The target is a CoA-binding domain-containing protein: MIERVVRGMRTVAVVGASASPDRPSHQVARYLLDRGVDVVAVNPNLDELFGRPAYPTLLALPGPVDVVDVFRRPEAVPTIAEQAVALGAGALWLQFGVISEEGARIAAEGGLDVVVDRCLKVEHALLR

The starting binder is a nanobody (VHH): QVQLVESGGGLVQAGGSLRLSCAASGFTDPILNMAWYRQAPGKEREWVAAINTGNGSTRYADSVKGRFTISRDNAKNTVYLQMNSLKPEDTAVYYCNVHTLVAPNVFKRYWGQGTQVTVSA

In silico complex, binder last:
């Protein structure tokens, strides 16, 4: 599953993206952009990232994404999973420490691939 | 009152085709997504296909890609599933599912009663 998701990802929404370079969400987003992945930032407190518009929620995105990459507290994950299903995302990716059984179940029932407690940057680097 | 009515199921030989319909009525909240699920005897319900009502994008389970097509009537809240090249493993009760936004960040899912699809070898 992980290999399929990583090799097939062309567009990634980073939920909890940050303008602060020392934040993991910023570093992963930068890494993916540098590798030719189309990265979309999702954070209600962010107007833009890397010269591109940021969006307040997944529901505000103009189209589906291959991977929804989550850097949020576990309590936020069920809502994000519902949004990812409604948007038509391919996968829900929960970063290190982001563990939500309910959110994972929502996404899986909605037909998404689900990865929990892994870093998208790390897994991408391992498959090079 | 919210209603989802599936139709178009039946018995068909392997290699045949069926077209399912789901008529959605009584919704007052925005519909975000319409989808088909199926449940074979002794198995858990599984997602088959979905269409986003805003942008029209579609997704399919790997087991049905290239054989099934989901579509929507733009003027009505009706979703269709065109099923071609049917296989015995497609035998299941097919359920319509509607995903709504009832308030900011509050979602609700609705399920139809299902329509039986039986594919004979």
């Amino acid at each position: 599953m992980i290999e399929r998701v990583v090799r097939g990802m062309r567009t990634v929404a980073v939920v909890g993206a940050s303008a602060s370079p020392d934040r993991p969400s910023h570093q992963v987003a930068r890494y993916l952009l540098d590798r030719g992945v189309d990265v979309v930032a999702v954070n209600p407190n962010l107007d833009e990232l890397f010269g591109r518009p940021a969006y307040p929620t997944l529901l505000a995105l103009p189209g589906p994404v291959d991977v929804v990459d989550v850097f949020r507290r576990p309590e936020a994950v069920p809502t994000i999973a519902e949004q990812a299903v409604a948007l038509g995302a391919g996968a829900l990716w929960l970063q290190f420490g982001v563990i939500s059984e309910e959110g994972a179940r929502i996404a899986a029932e909605g037909g998404l691939d689900v990865v929990v407690d892994r870093c998208l940057k790390v897994e991408h680097a391992l498959l090079r | 009152q919210v209603q989802l009515v599936e139709s178009g199921g039946g018995l068909v030989q392997a290699g045949g085709s069926l077209r399912l319909s789901c008529a959605a009525s009584g919704f007052t909240d925005p519909i975000l997504n319409m989808a088909w699920y199926r449940q074979a005897p002794g198995k858990e319900r599984e997602w088959v296909a979905a269409i986003n009502t805003g942008n029209g994008s579609t997704r399919y389970a790997d087991s049905v890609k290239g054989r099934f097509t989901i579509s929507r009537d733009n003027a009505k809240n009706t979703v269709y599933l065109q099923m071609n090249s049917l296989k015995p493993e497609d035998t299941a009760v097919y359920y319509c599912n509607v995903h709504t936004l009832v308030a900011p960040n509050v979602f609700k899912r609705y399920w139809g009663q299902g329509t039986q699809v039986t594919v004979s070898a």

The site combines a helical face of the target, from Thr79 to Ala86, with nearby Leu59, Pro64 and exposed backbone around Ala89 and Gly110. The binder's CDR1 and CDR3 cover the helix, while CDR2 and the framework meet its surroundings. Numbering is sequential along each chain, with no antibody scheme applied.

All structures and effects on binding are computed, and none has been tested experimentally. Each variant is built on the best design so far, called the baseline.

## Variant 1: F107Y

Binder Phe107, in CDR3, rests against target Leu59, Glu82 and Gln83. The F107Y variant is predicted to underperform the baseline by a wide margin. It has no reliable modeled placement, so the cause is uncertain, but the added hydroxyl may be hard to accommodate there.

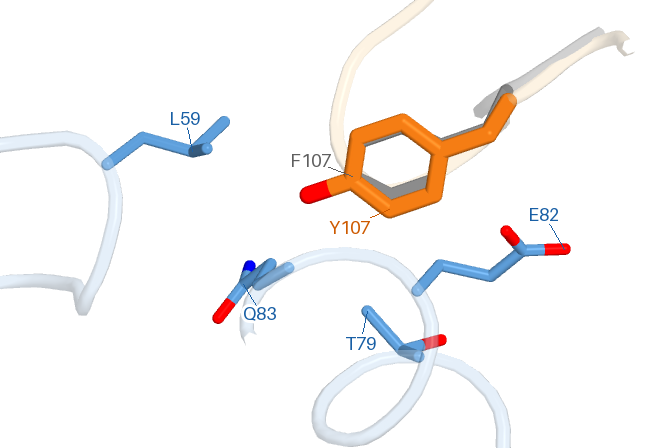
F107Y is overlaid on the baseline pose, with the old side chain gray, the new one orange, and target Leu59, Thr79, Glu82 and Gln83 blue. Only one of the repeated predictions is pictured each time, with dashes for its possible hydrogen bonds; the text counts only contacts that most of the models share.

## Variant 2: N33L

In CDR1, binder Asn33 touches target Ala86. The N33L variant is expected to bind much worse, and no convincing complex emerges. Leucine cannot hydrogen-bond through its side chain, which may matter beside exposed target backbone.

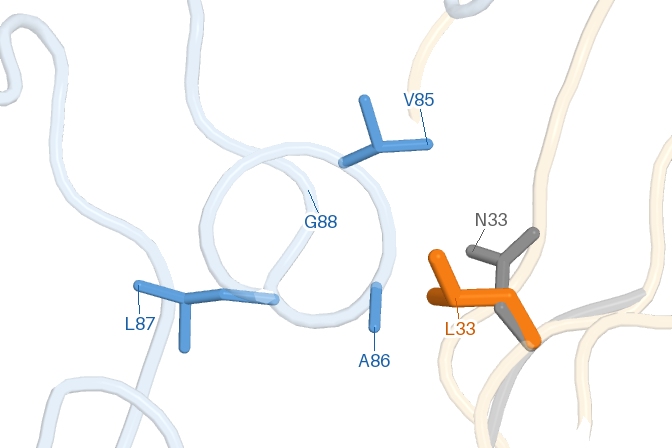
N33L is overlaid on the baseline pose near target Val85 through Gly88.

## Variant 3: L32F and R59G

Binder Leu32 (CDR1) contacts target Leu59 and Ala86. Binder Arg59 (CDR2) lies along target Gly88 and Ala89, hydrogen-bonding to the latter's backbone. Under L32F and R59G, the predicted interface becomes far weaker. The binder's position is uncertain, and either the added ring or the removed arginine could be responsible.

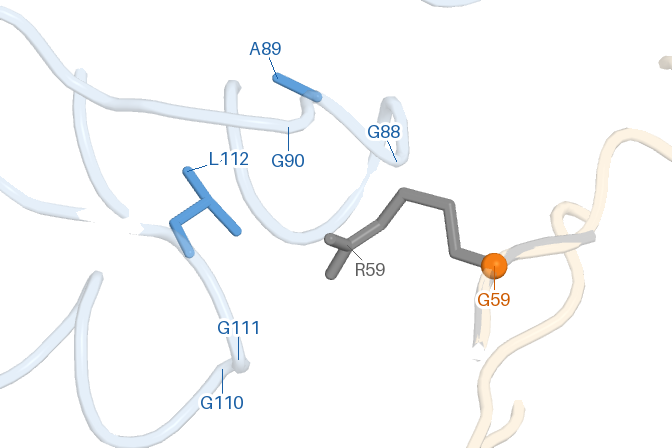
R59G is overlaid on the baseline pose near target Gly88, Ala89 and Gly111.

## Variant 4: R109D

Binder Arg109, in CDR3, forms a salt bridge with target Glu82. Against the baseline, R109D is predicted to leave a far poorer binder. No dependable pose is found, plausibly because reversing the charge turns attraction to Glu82 into repulsion.

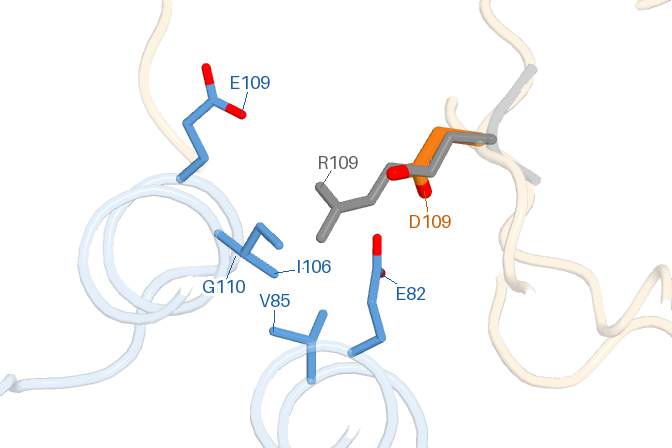
R109D is overlaid on the baseline pose near target Glu82 and Glu109.

## Variant 5: L32V

L32V shortens the binder side chain that meets target Leu59 and Ala86. The variant's computed binding falls far below the baseline's, with no settled placement. Valine branches closer to the backbone and may fit this space poorly.

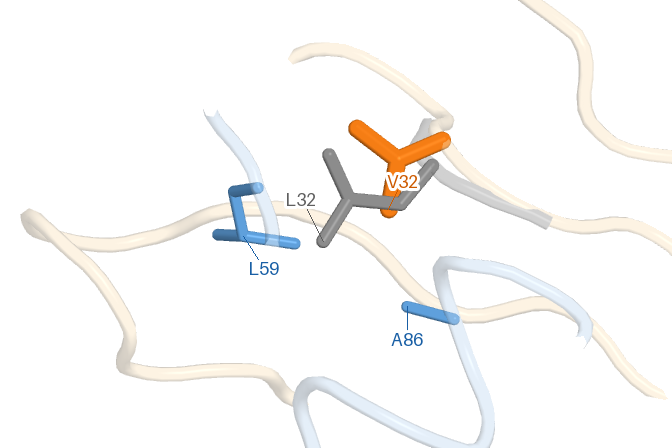
L32V is overlaid on the baseline pose beside target Leu59 and Ala86.

## Variant 6: L32M

L32M replaces the same leucine with a flexible, unbranched side chain. This variant is predicted to bind much worse, again without a trustworthy pose. Since valine and methionine are both nonpolar, leucine's particular shape seems to matter.

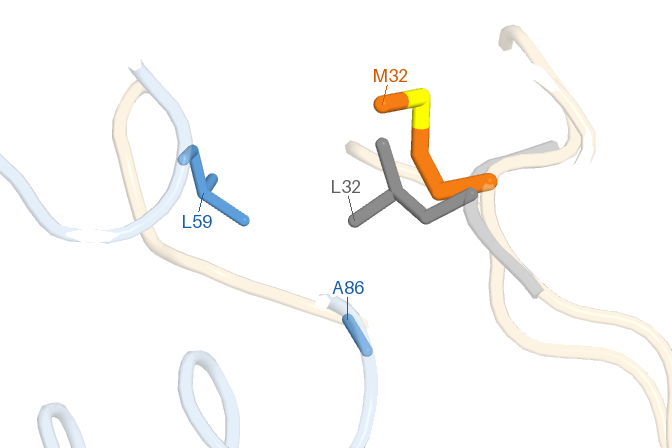
L32M is overlaid on the baseline pose beside target Leu59 and Ala86.

## Variant 7: N33R

Binder Asn33, which touches target Ala86, now becomes arginine. Under N33R, the modeled interface grows stronger, and this variant becomes the baseline.

Arg33 lies against target Val85 and hydrogen-bonds to the Gly110 backbone. Elsewhere, binder Asn55 gains contact with target Pro64, while binder Leu32 leaves target Leu59 and binder His99 loses its hydrogen bond to target Glu82. The likely advantage is a donor long enough to reach another backbone carbonyl, which neither asparagine nor leucine offers.

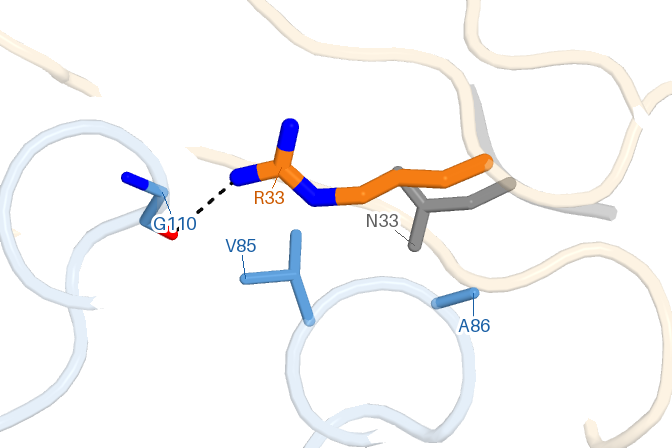
N33R is shown with target Val85, Ala86 and Gly110.

## Variant 8: R59K and F107M

Binder Arg59 now only grazes target Gly88 through Gly90, while binder Phe107 still covers target Leu59, Glu82 and Gln83. Together, R59K and F107M are predicted to make a poorer binder. Lys59 hydrogen-bonds to the target's Gly111 backbone, and Met107 keeps the ring's partners and adds Ala86. These contacts do not explain the decline.

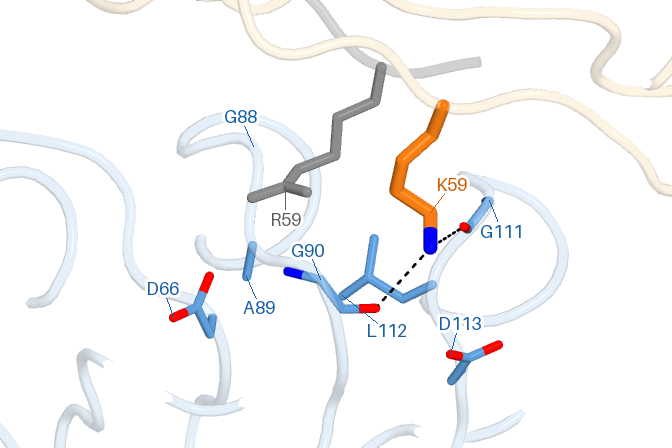
R59K is shown with target Asp66, Gly88, Gly111 and Asp113.

## Variant 9: R59K

Here only the binder arginine skimming target Gly88 through Gly90 changes. The R59K variant underperforms the baseline in predicted binding, so this mutation is harmful even without F107M.

Lys59 touches target Gly88 and bonds to the Gly111 backbone. Binder His99 regains its bond to target Glu82, but binder Asn55 loses target Pro64. Arginine's broad guanidinium group may suit these backbone-rich loops better than lysine's compact amine.

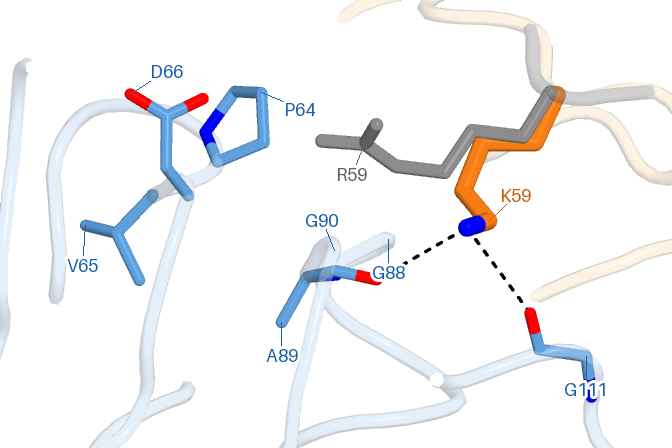
R59K is shown with target Pro64, Gly88 through Gly90, and Gly111.

## Variant 10: N55F

Binder Asn55, in CDR2, contacts target Pro64. The N55F variant is expected to bind far better and is carried forward.

Phe55 spreads across target Pro62, Gly63, Pro64 and Leu87, and binder Arg33 picks up target Ala86. Aromatic rings pair well with proline, and glycine allows a close approach, so burial of this nonpolar patch probably explains the gain.

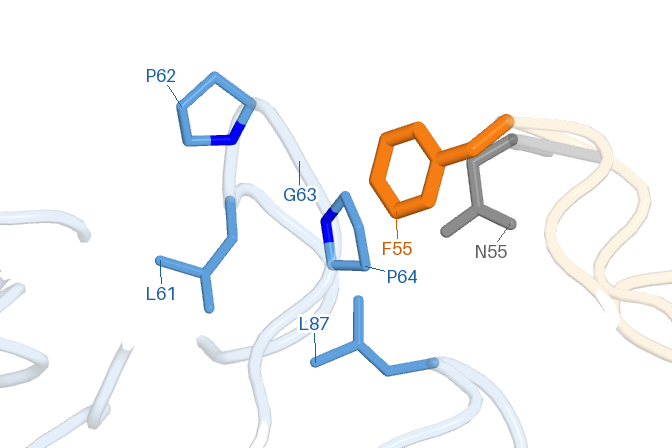
N55F is shown with target Leu61 through Pro64, and Leu87.

## Variant 11: R33S and F55Y

Binder Arg33 spans target Val85, Ala86 and the Gly110 backbone, and binder Phe55 covers the proline patch. Under R33S and F55Y, the computed interface becomes weaker.

Ser33 scarcely reaches Ala86. Tyr55 retains the ring contacts and adds a hydrogen bond to the target's Leu61 backbone. Losing arginine's reach is a plausible cause, but neither mutation is tested alone.

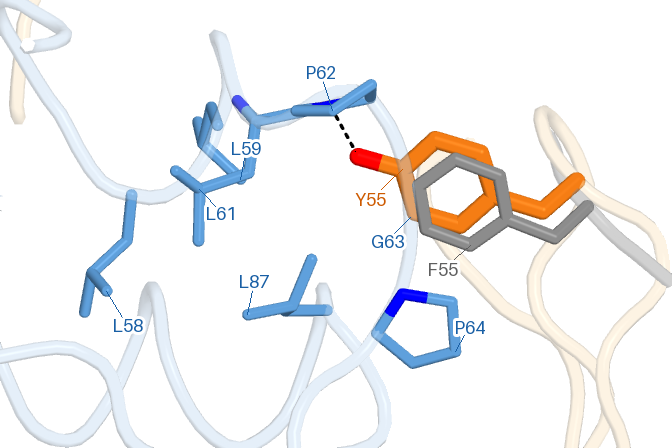
F55Y is shown with target Leu61 through Pro64, and Leu87.

## Variant 12: N105D

Binder Asn105, in CDR3, touches target Thr79 and hydrogen-bonds to Gln83. N105D is predicted to leave binding essentially unchanged and is not kept. Asp105 makes the same contacts, suggesting that an oxygen accepting a hydrogen bond suffices here.

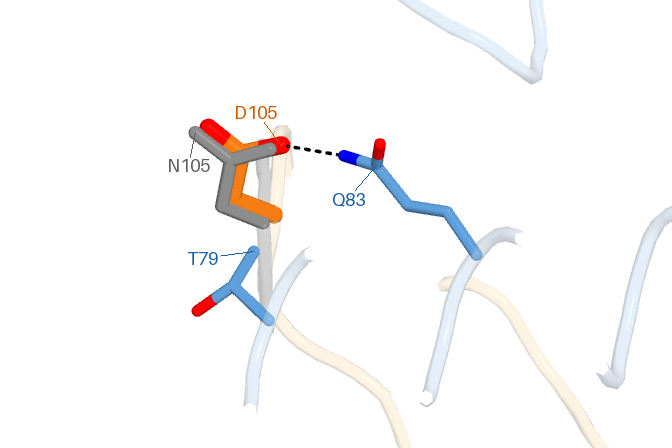
N105D is shown with target Thr79 and Gln83.

## Variant 13: H99L

In the current baseline, binder His99 (CDR3) hydrogen-bonds to target Glu82 and sits against Glu82, Val85 and Ala86. The H99L variant's predicted binding surpasses the baseline's, and the mutation is retained.

Leu99 touches only Ala86. Binder Arg33 shifts its packing from target Ala86 to Gly110, and binder Asn52 gains a hydrogen bond to the target's Val85 backbone. Leucine may be cheaper to bury than histidine, or may let its neighbors settle better. A hydrogen bond does not always repay the cost of shedding water.

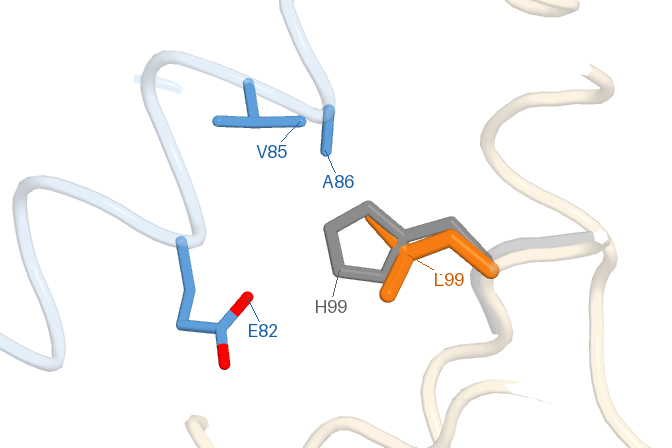
H99L is shown with target Glu82, Val85 and Ala86.

## Variant 14: R59L

Binder Arg59 now contacts target Gly88 and hydrogen-bonds to the Gly111 backbone. The R59L variant is computed to bind much worse and cannot be placed reliably. The milder loss with lysine suggests that a long, positive hydrogen-bond donor matters here.

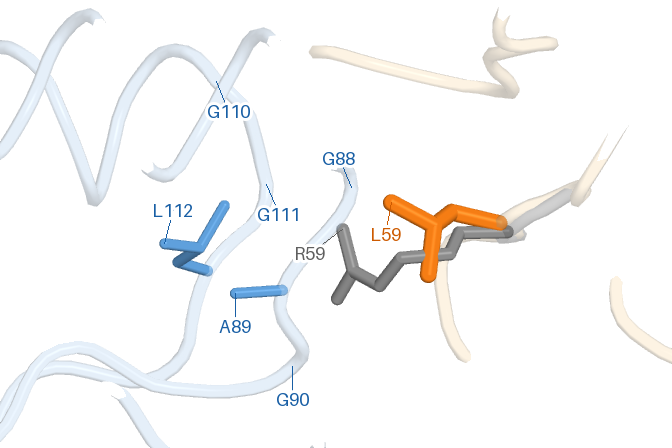
R59L is overlaid on the baseline pose near target Gly88 and Gly111.

## Variant 15: N105D

Binder Asn105 still meets target Thr79 and Gln83, now with Leu99 in the binder. Under N105D, the predicted interface is neither stronger nor weaker, and the baseline stands. Aspartate again preserves both contacts, so its charge appears to matter little.

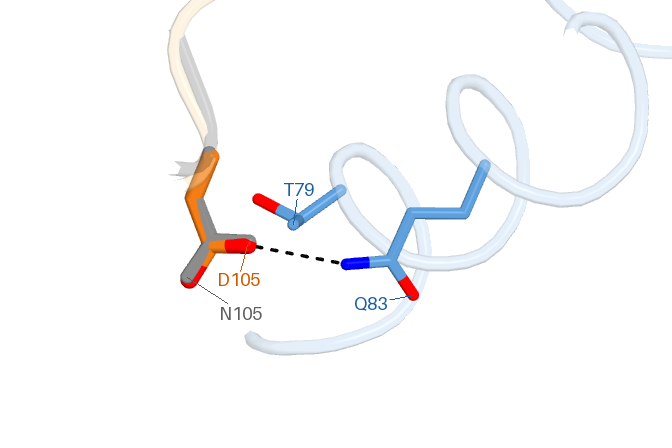
N105D is shown beside target Thr79 and Gln83.

## Variant 16: G54K and N105D

Binder Gly54, in CDR2, has no consistent target contact, while binder Asn105 meets target Thr79 and Gln83. Against the baseline, G54K with N105D is predicted to give a better binder, and both mutations are kept.

Lys54 hydrogen-bonds to the backbone of target Leu59 and Leu61. Asp105 keeps the existing contacts, and binder Asn52 loses its bond to target Val85. Because N105D alone is neutral on this baseline, G54K probably supplies the gain, by offering an amine to carbonyls at a helix end.

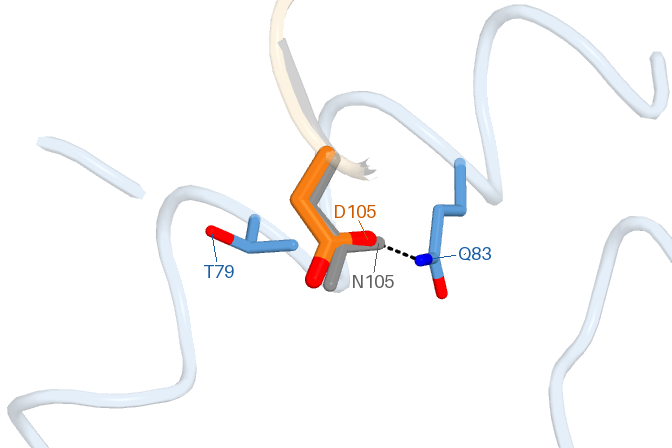
N105D is shown with target Thr79 and Gln83.

## Variant 17: L99E and F107H

Binder Leu99 touches target Ala86, and binder Phe107 rests on target Leu59, Glu82 and Gln83. The variant with L99E and F107H is expected to underperform the baseline.

Glu99 keeps Ala86 but brings a negative charge close to Glu82, while His107 loses Leu59. Binder Arg33 shifts its packing from target Gly110 to Ala86, binder Asp105 loses its bond to Gln83, and binder Arg59 gains one to the target's Ala89 backbone. Repulsion and reduced nonpolar contact may both contribute, but their effects cannot be separated.

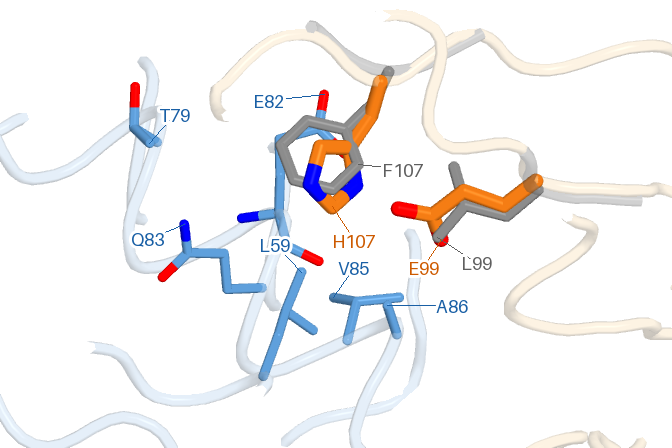
L99E and F107H are shown with target Leu59, Glu82, Gln83 and Ala86.

## Variant 18: L101R

Binder Leu101, in CDR3, lies against target Leu59. The L101R variant is predicted to bind far worse.

Arg101 still touches Leu59, and binder Arg59 gains a bond to the target's Ala89 backbone. However, binder Arg33 loses its hold on target Gly110, and binder Asp105 its bond to target Gln83. A bulky charge on this nonpolar spot may unsettle the wider interface.

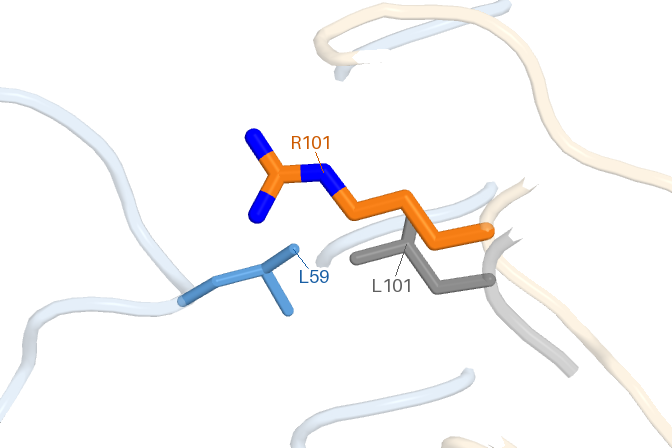
L101R is shown with target Leu59.

## The resulting design

The best design is variant 16, which carries N33R, G54K, N55F, H99L and N105D: QVQLVESGGGLVQAGGSLRLSCAASGFTDPILRMAWYRQAPGKEREWVAAINTKFGSTRYADSVKGRFTISRDNAKNTVYLQMNSLKPEDTAVYYCNVLTLVAPDVFKRYWGQGTQVTVSA

It is predicted to bind far better than the starting nanobody, and its interface is modeled with confidence.

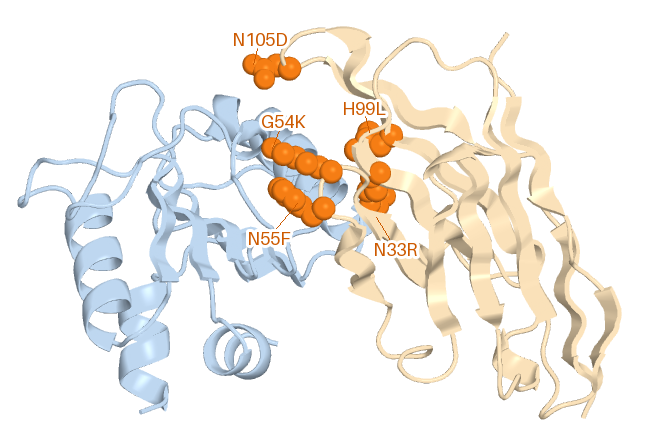
The whole complex shows the target in pale blue and the binder in pale orange, with side chains changed from the start as orange spheres.

The predictions favor a binder that covers the target's nonpolar patches with well-fitted side chains. Binder Phe55 supplies an aromatic ring for target Pro62, Pro64 and Leu87. Binder Leu32 and Leu99 meet target Ala86, while binder Leu101 and Phe107 cover target Leu59.

Around these patches, they favor long, positive side chains on the binder: Arg33 at the target's Gly110 backbone, Lys54 at its Leu59 and Leu61 backbone, Arg59 along Ala89 and Gly90, and Arg109 opposite Glu82. Binder position 105 accepts asparagine or aspartate. Binder Tyr37, Trp47, Asn52 and Asp62 contact target Glu109, Gly111, Ala86 and Arg4, respectively, though no variant tests their importance.

The predictions argue against reshaping binder Leu32, adding a hydroxyl to Phe107, placing leucine at 33, replacing Arg59, or putting arginine at 101. Acidic side chains close to target Glu82 also appear best avoided.